# Variants of a minibinder against a DUF1659 domain-containing protein

An isoleucine on a strand of the target, a DUF1659 domain-containing protein, sat where the first strand and last helix of a 70-residue minibinder converged. All structures and changes in binding described here were computed, not measured.

Target sequence: MDKLQLNNFTYNFNDGQVTSAQIGLYGNEAATGEYINASIRVNKDDLPADKTFMQVAMADMVTIARQKLAKDTAIKEAAAKTDNGADNQ

Starting binder: DEDDADNRITIRFAGYTFTLFISKDMEPDPAASRAVGFESRLRAKGGFDVDSPDHLRTLRRAVRLLRARI

Computed backbone of the complex, before any changes:
């Protein structure tokens, strides 16, 4: 299975202002029918300090979403160090 | 509570389909959380059986696949 690819991007608005972005990442393995569909919500606090959603390019939003997903799926305890260590992510 | 999760992930892997909700603020599924050990809180749905060692091992493998493909 190749790296998850962007398949959806949505800004959510409240009262005319962007409040979050939803990023969809997808990958599949045709030979096995295995797949991953990941939907990540990027909130204001996930953006670089003092930037608005409109000041962050879409490509950078996707990078932020990938980083957030990687952080949120990180294994706590020493497992990440012991369990293939430096991690080939 | 599912609406509060920042990450919603569906994984079809090794004959299982997992739906994972991962966020800092949601109520966790204790068994799935212990089995995977995410820094964030985890809920799993879609055929997850907390009493099945095979499900738990497969879930850990599915998460490794996810992490390797981000």
């Amino acid at each position: 299975m190749d790296k998850l690819q962007l398949n959806n991007f949505t800004y959510n608005f409240n009262d005319g202002q962007v409040t979050s972005a939803q990023i969809g990442l997808y990958g599949n393995e045709a030979a096995t029918g295995e797949y991953i569909n990941a939907s990540i919500r990027v909130n204001k606090d996930d953006l670089p300090a003092d930037k608005t959603f409109m000041q962050v390019a879409m490509a950078d939003m996707v990078t932020i979403a990938r980083q957030k997903l990687a952080k949120d799926t990180a294994i706590k305890e020493a497992a990440a160090k012991t369990d293939n260590g430096a991690d080939n992510q | 509570d599912e609406d509060d999760a920042d990450n919603r992930i569906t994984i079809r892997f090794a004959g299982y389909t997992f739906t994972l909700f991962i966020s800092k603020d949601m109520e966790p599924d204790p068994a799935a959380s212990r089995a995977v050990g995410f820094e964030s809180r985890l809920r799993a749905k879609g055929g997850f059986d907390v009493d099945s060692p095979d499900h738990l091992r497969t879930l850990r493998r599915a998460v490794r696949l996810l992490r390797a493909r981000i």

That isoleucine, Ile36, met binder Ile11, Leu65 and Leu66. Binder residues 6 to 12 paired through their backbone with target Arg41, Ser39, Asn37 and Tyr35. The binder's C-terminal end lay against the target's N-terminus and helix, while its loop at 37 to 40 followed target Asp72 to Lys76. Each round was built on the template, meaning the best design up to that point.

1. Against the starting template, D6W, F13R and I70Q were predicted to make a far poorer binder. The variant could not be placed reliably on the target. In the template, binder Asp6 had formed salt bridges with target Arg41 and Lys68, Phe13 had rested on target Glu34, and Ile70 had covered target Arg66, Leu69 and Ala70. Giving up charge pairing and nonpolar contact together was probably too costly.

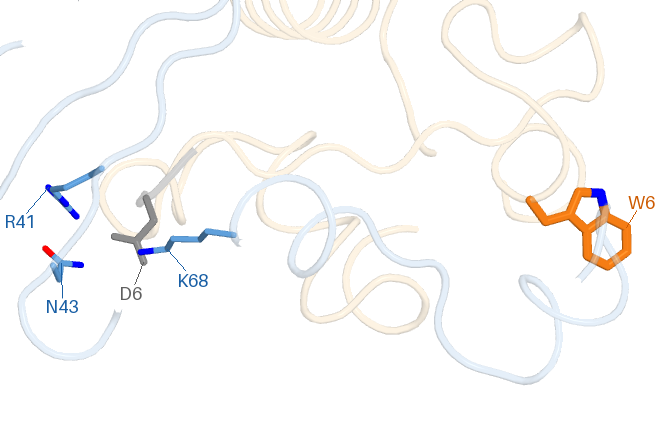
D6W is overlaid on the earlier pose near target Arg41, Asn43 and Lys68, with the old side chain gray, the new one orange and target residues blue. Only one of the repeated predictions is pictured each time, with dashes for its possible hydrogen bonds; the discussion ignores those that don't recur across predictions.

2. With I11R and R69M, the modelled association deteriorated sharply, and no dependable arrangement of the complex emerged. Binder Ile11 had leaned on target Ile36, and binder Arg69 had lain along target Met1, Lys3 and Leu4. A charge forced against the nonpolar Ile36 seemed the likelier culprit, though the edits were not separated.

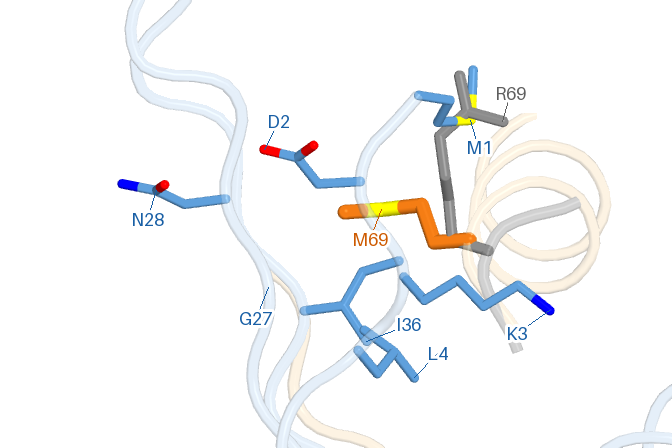
R69M is shown with target Met1 to Leu4 and Ile36.

3. Under D6T, G37V and R67W, predicted affinity moved downward. Binder Thr6 only grazed target Arg41, lacking the aspartate's salt bridges and backbone bond. In the binder's loop, Val37 lost the backbone pairing that glycine had made with target Lys76, while Trp67 in the helix still reached target Thr73. The missing polar contacts may explain the decline.

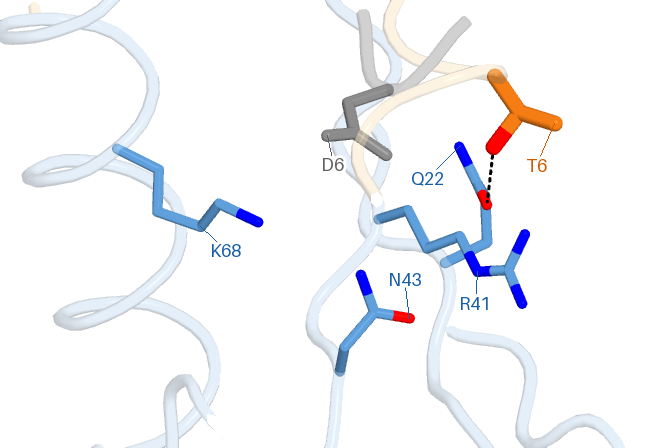
D6T is shown with target Gln22, Arg41, Asn43 and Lys68.

4. N7L, Y16F and E39P were predicted to make a better binder, which became the template. Binder Leu7 gave up the asparagine's hydrogen bond to target Asp72 and settled against target Ile40 as well as Leu69, a plausible fit for an aliphatic side chain. Binder Pro39 lost the glutamate's contacts with target Ala74 and Lys76, and position 16 stayed off the interface. Either could have acted through the binder's own fold, so the credit could not be assigned.

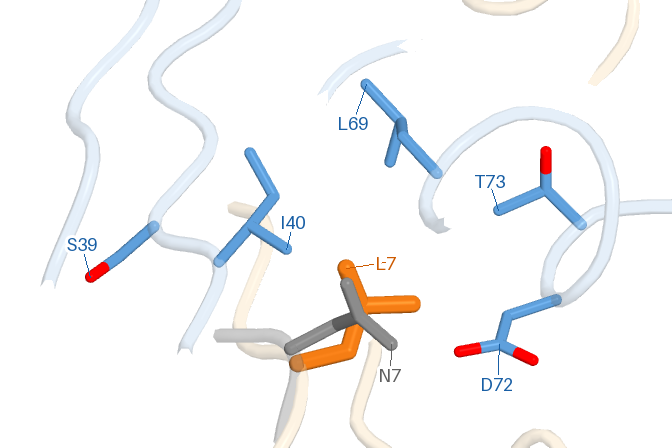
N7L is shown with target Ile40, Leu69 and Asp72.

5. With I9L and I11H, the computed association deteriorated greatly. On the binder's pairing strand, Leu9 kept hold of target Ala38 but lost Leu69, and His11 merely brushed target Ile36, where isoleucine had sat firmly. This face of the strand apparently needed nonpolar side chains of suitable shape.

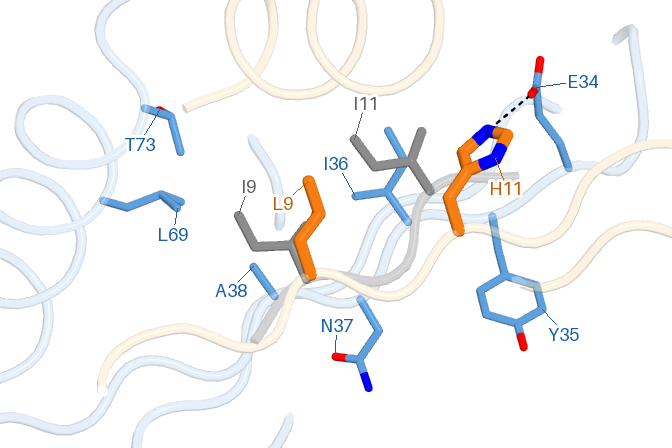
I9L and I11H are shown with target Ile36, Ala38 and Leu69.

6. Under F38I, R67I and R69P, predicted affinity fell steeply. Binder Ile38 lost the phenylalanine's contacts with target Ala74 and Ile75, and Ile67 lacked the arginine's hydrogen bonds to target Ala70 and Thr73. Binder Pro69 let go of target Met1 and Leu4. Proline has no amide hydrogen and distorts helices, which could explain the loss of backbone pairing with Leu4.

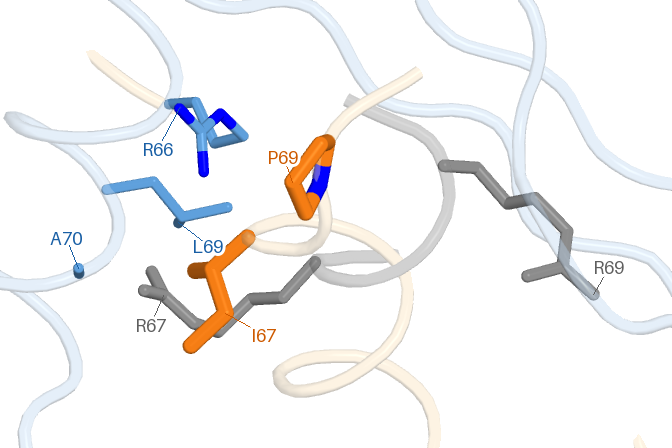
R67I and R69P are shown near target Arg66, Leu69 and Ala70, with the old binder overlaid on the new pose.

7. D6P, L42F and R64P were predicted to leave a poorer binder than the template. Binder Pro6 kept the backbone bond to target Arg41 but lost the salt bridges and the hydrogen bond to target Asn43. Binder Pro64 removed a salt bridge to target Glu77 and may have bent its own helix, while Phe42 lost only a faint touch on target Asp72.

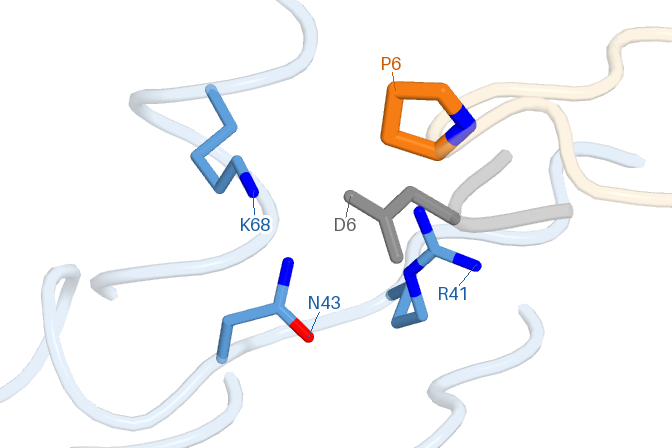
D6P is shown with target Arg41, Asn43 and Lys68.

8. With T10H and L42V, the modelled association improved, and both edits were carried forward. Binder His10 kept the backbone pairing with target Asn37 but lost the threonine's contact with target Tyr35, and Val42 stood clear of the target. Elsewhere, binder Leu7, Gly37 and Phe38 picked up target Lys68, Lys76 and Thr73, respectively. The edited residues' own contacts did not explain the gain.

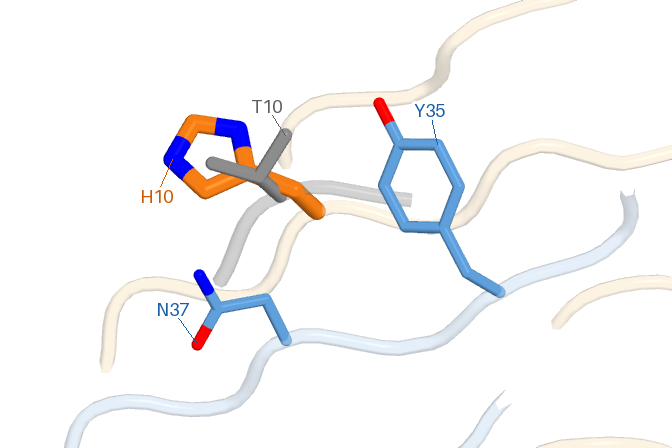
T10H is shown with target Tyr35 and Asn37.

9. Under A5R, L66Q and R67N, expected affinity dropped a long way, leaving no trustworthy model of the complex. Binder Leu66 had spanned target Ile36 and Thr73, and Arg67 had hydrogen-bonded to target Ala70 and Thr73. Glutamine probably suited the nonpolar patch badly, and binder Arg5 may have been repelled by target Arg41, which alanine had only skimmed.

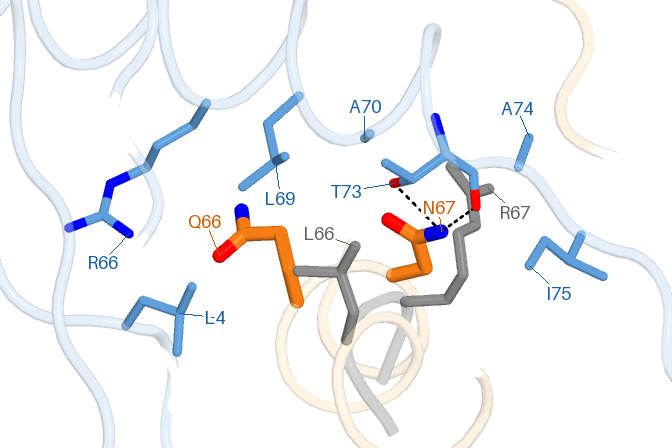
R67N and L66Q are shown with target Leu69, Ala70 and Thr73.

10. A35N and R67H were predicted to give a poorer binder. Binder position 35 made no lasting target contact in either form. His67 still hydrogen-bonded to target Thr73 but no longer reached target Ala70. Farther away, binder Asp6 and Leu7 both lost target Lys68, so the cost may have been indirect.

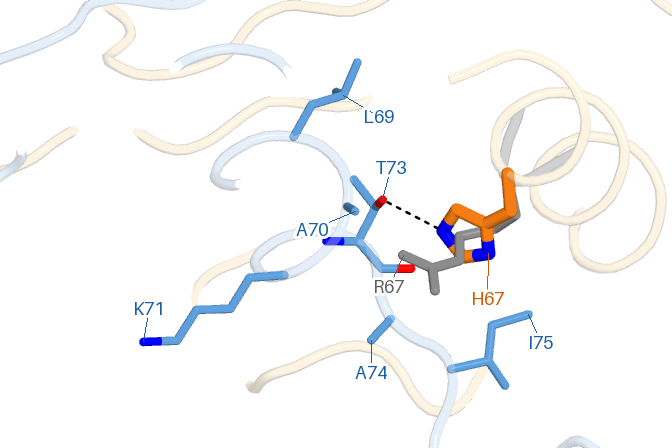
R67H is shown with target Ala70, Thr73 and Ala74.

11. With A5Y and L65I, the computed association deteriorated markedly. Binder Tyr5 gained a backbone hydrogen bond to target Arg41, while neighbouring Asp4 exchanged its own for a salt bridge. In the binder's helix, Ile65 scarcely reached target Ile36, against which leucine had nestled. Branching close to the backbone may have spoiled that fit, although the tyrosine could have contributed.

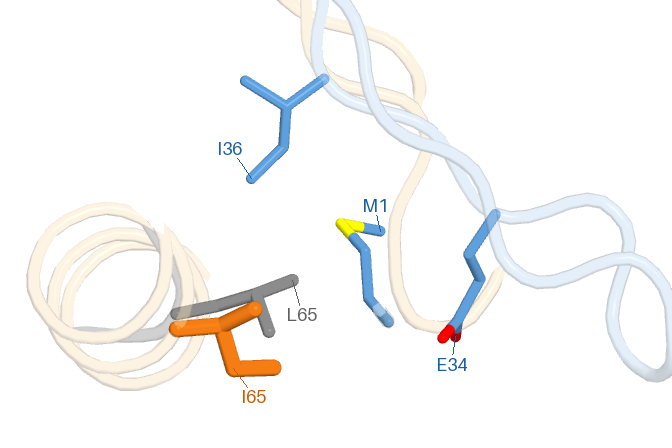
L65I is shown with target Met1, Glu34 and Ile36.

12. Under R12W, P39R and S40H, predicted affinity hardly moved, and the template stood. Binder Trp12 kept the arginine's backbone pairing with target Tyr35 and its contacts with target Glu34 and Tyr35, adding Gly33. Binder Arg39 and His40 lost their predecessors' contacts around target Asp72. Either these positions were tolerant or the effects cancelled.

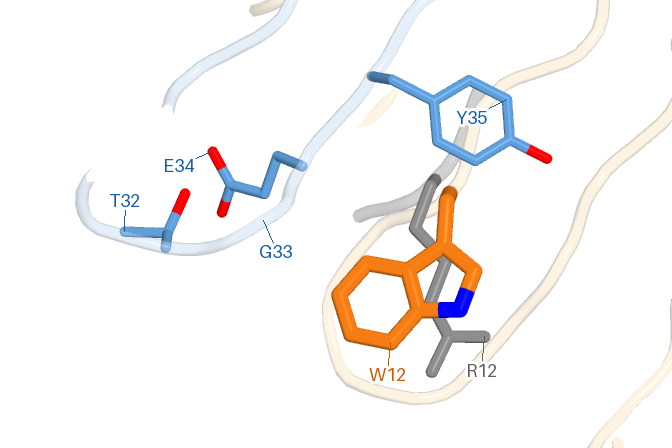
R12W is shown with target Gly33, Glu34 and Tyr35.

13. R12D, R60T and R69H were predicted to make a much poorer binder. Binder Asp12 stayed paired with target Tyr35 but lost target Glu34, perhaps through repulsion between the acids. Binder Thr60 gave up a salt bridge to target Asp83. His69 kept the hydrogen bonds to target Met1 and Leu4 but no longer lay closely against the latter. Removing all these arginines also made the binder more negative, so the blame may have been shared.

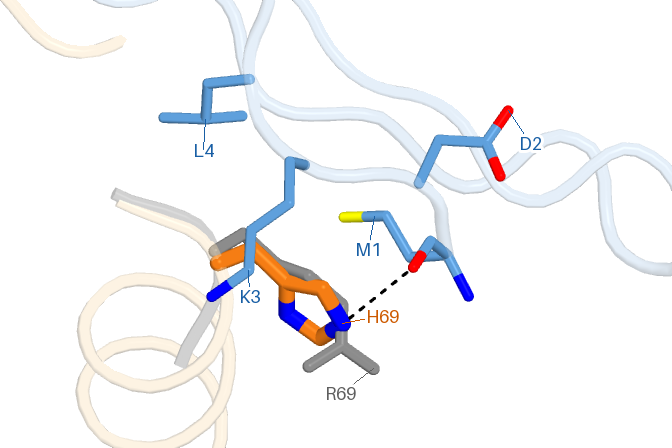
R69H is shown with target Met1 to Leu4.

14. With I22A, L65F and R67K, the modelled association weakened. Binder Phe65 reached target Met1 and Glu34 as well as Ile36, but binder Ile11 lost its own contact with Ile36, suggesting that the ring crowded it out. Binder Lys67 kept some of the arginine's contacts with target Ala70 and Thr73, and position 22 remained peripheral.

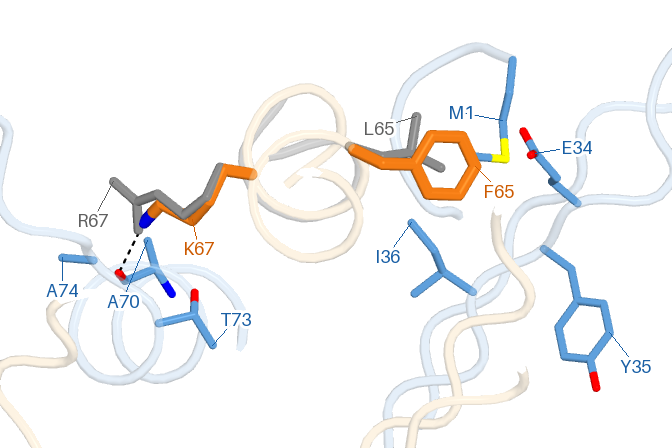
R67K and L65F are shown with target Met1, Glu34, Ile36, Ala70 and Thr73.

15. Under H10T, S40I and R67V, predicted affinity moved upward, and this variant became the template. The binder's restored Thr10 kept the backbone pairing with target Asn37, and its Ile40 made no lasting target contact. Binder Val67 only brushed target Thr73, giving up the arginine's hydrogen bonds, while Arg69 gained contact with target Lys3. Those hydrogen bonds were evidently dispensable here, but the contacts offered no clear reason for the improvement.

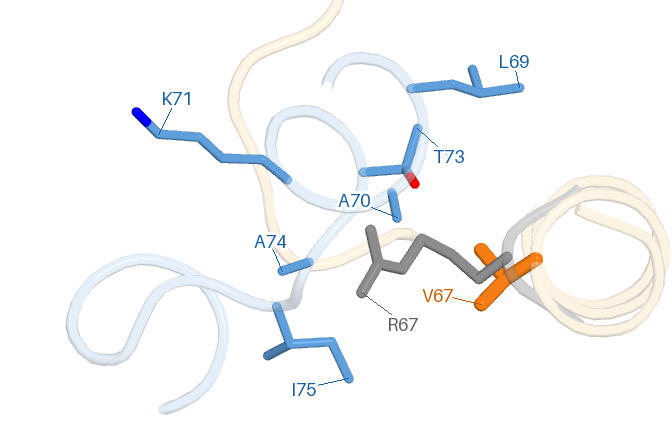
R67V is shown with target Ala70, Thr73 and Ala74.

16. R8H and L66I were predicted to leave binding about unchanged and were not kept. Binder His8 made the same backbone bond to target Ser39 as arginine had, and Ile66 met target Ile36 as leucine had. A main-chain contact and a conservative nonpolar swap presumably left little to disturb.

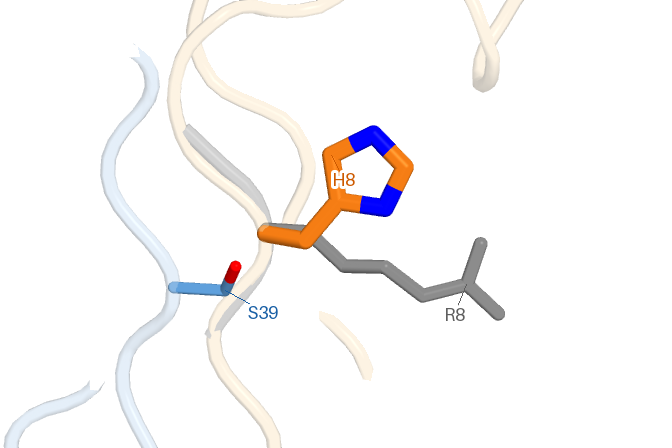
R8H is shown with target Ser39.

17. With F38L, D51N and R69N, the computed association seemed to hold, and the template was retained. Binder Leu38 replaced phenylalanine against target Thr73, and position 51 stayed off the interface. Binder Asn69 lost the hydrogen bond to target Met1 and the close contact with Lys3 and Leu4, yet still touched Met1 and paired with the Leu4 backbone. The long, charged side chain thus appeared optional.

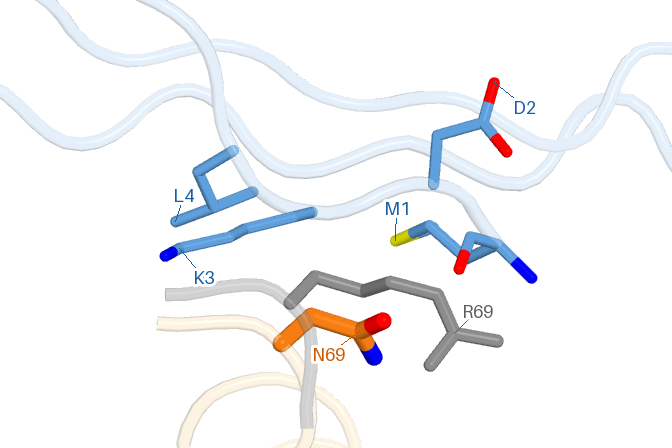
R69N is shown with target Met1 to Leu4.

18. Under A5T, V36M and R69E, predicted affinity moved downward. Binder Thr5 skimmed target Arg41 as alanine had, and binder Met36 took over from Gly37 in pairing with target Lys76. Binder Glu69 stayed on target Met1 and Leu4, with a hydrogen bond shifting from Met1 to Lys3. An acid near target Asp2, or the shifted loop, might have been responsible, but the contacts did not settle it.

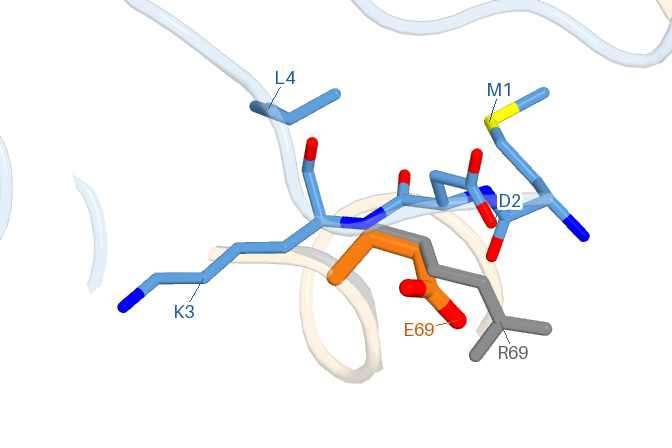
R69E is shown with target Met1, Asp2, Lys3 and Leu4.

The best design overall was that of round 15, predicted to bind far better than the start. It carried N7L, Y16F, E39P, S40I, L42V and R67V, with position 10 back at threonine.

Final binder: DEDDADLRITIRFAGFTFTLFISKDMEPDPAASRAVGFPIRVRAKGGFDVDSPDHLRTLRRAVRLLVARI

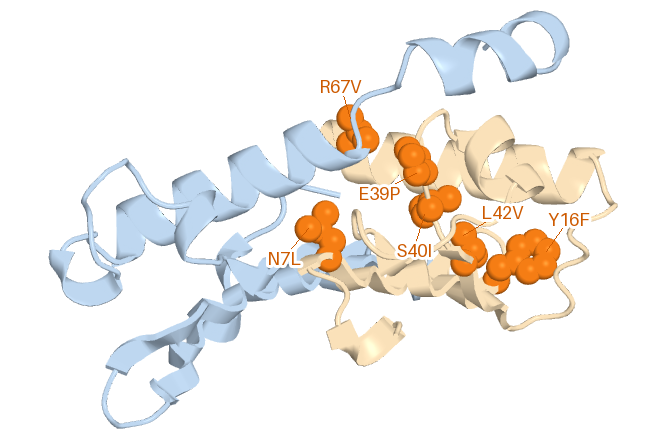
The final complex is shown with the target pale blue, the binder pale orange and side chains that differ from the start as orange spheres.

The predictions favored a binder strand paired with target Tyr35 to Arg41 and backed by aliphatic side chains. Binder Leu7 and Ile9 faced target Ala38, Ile40 and Leu69, while binder Ile11, Leu65 and Leu66 surrounded target Ile36. At the edges, the favored designs kept an aspartate at binder position 6 for target Arg41 and Lys68, a nonpolar residue at 70 against the target helix, and backbone pairing from 37 to target Lys76 and from 69 to target Leu4. Binder positions 8, 10 and 12 accepted different side chains, and 67 did not need its arginine.

Since edits always came in groups, the warnings remained inferences. The predictions disfavored variants with polar or charged residues at binder positions 11 and 66, isoleucine or phenylalanine at 65, acids at 12 or 69, proline in the last helix, or a replacement for Asp6.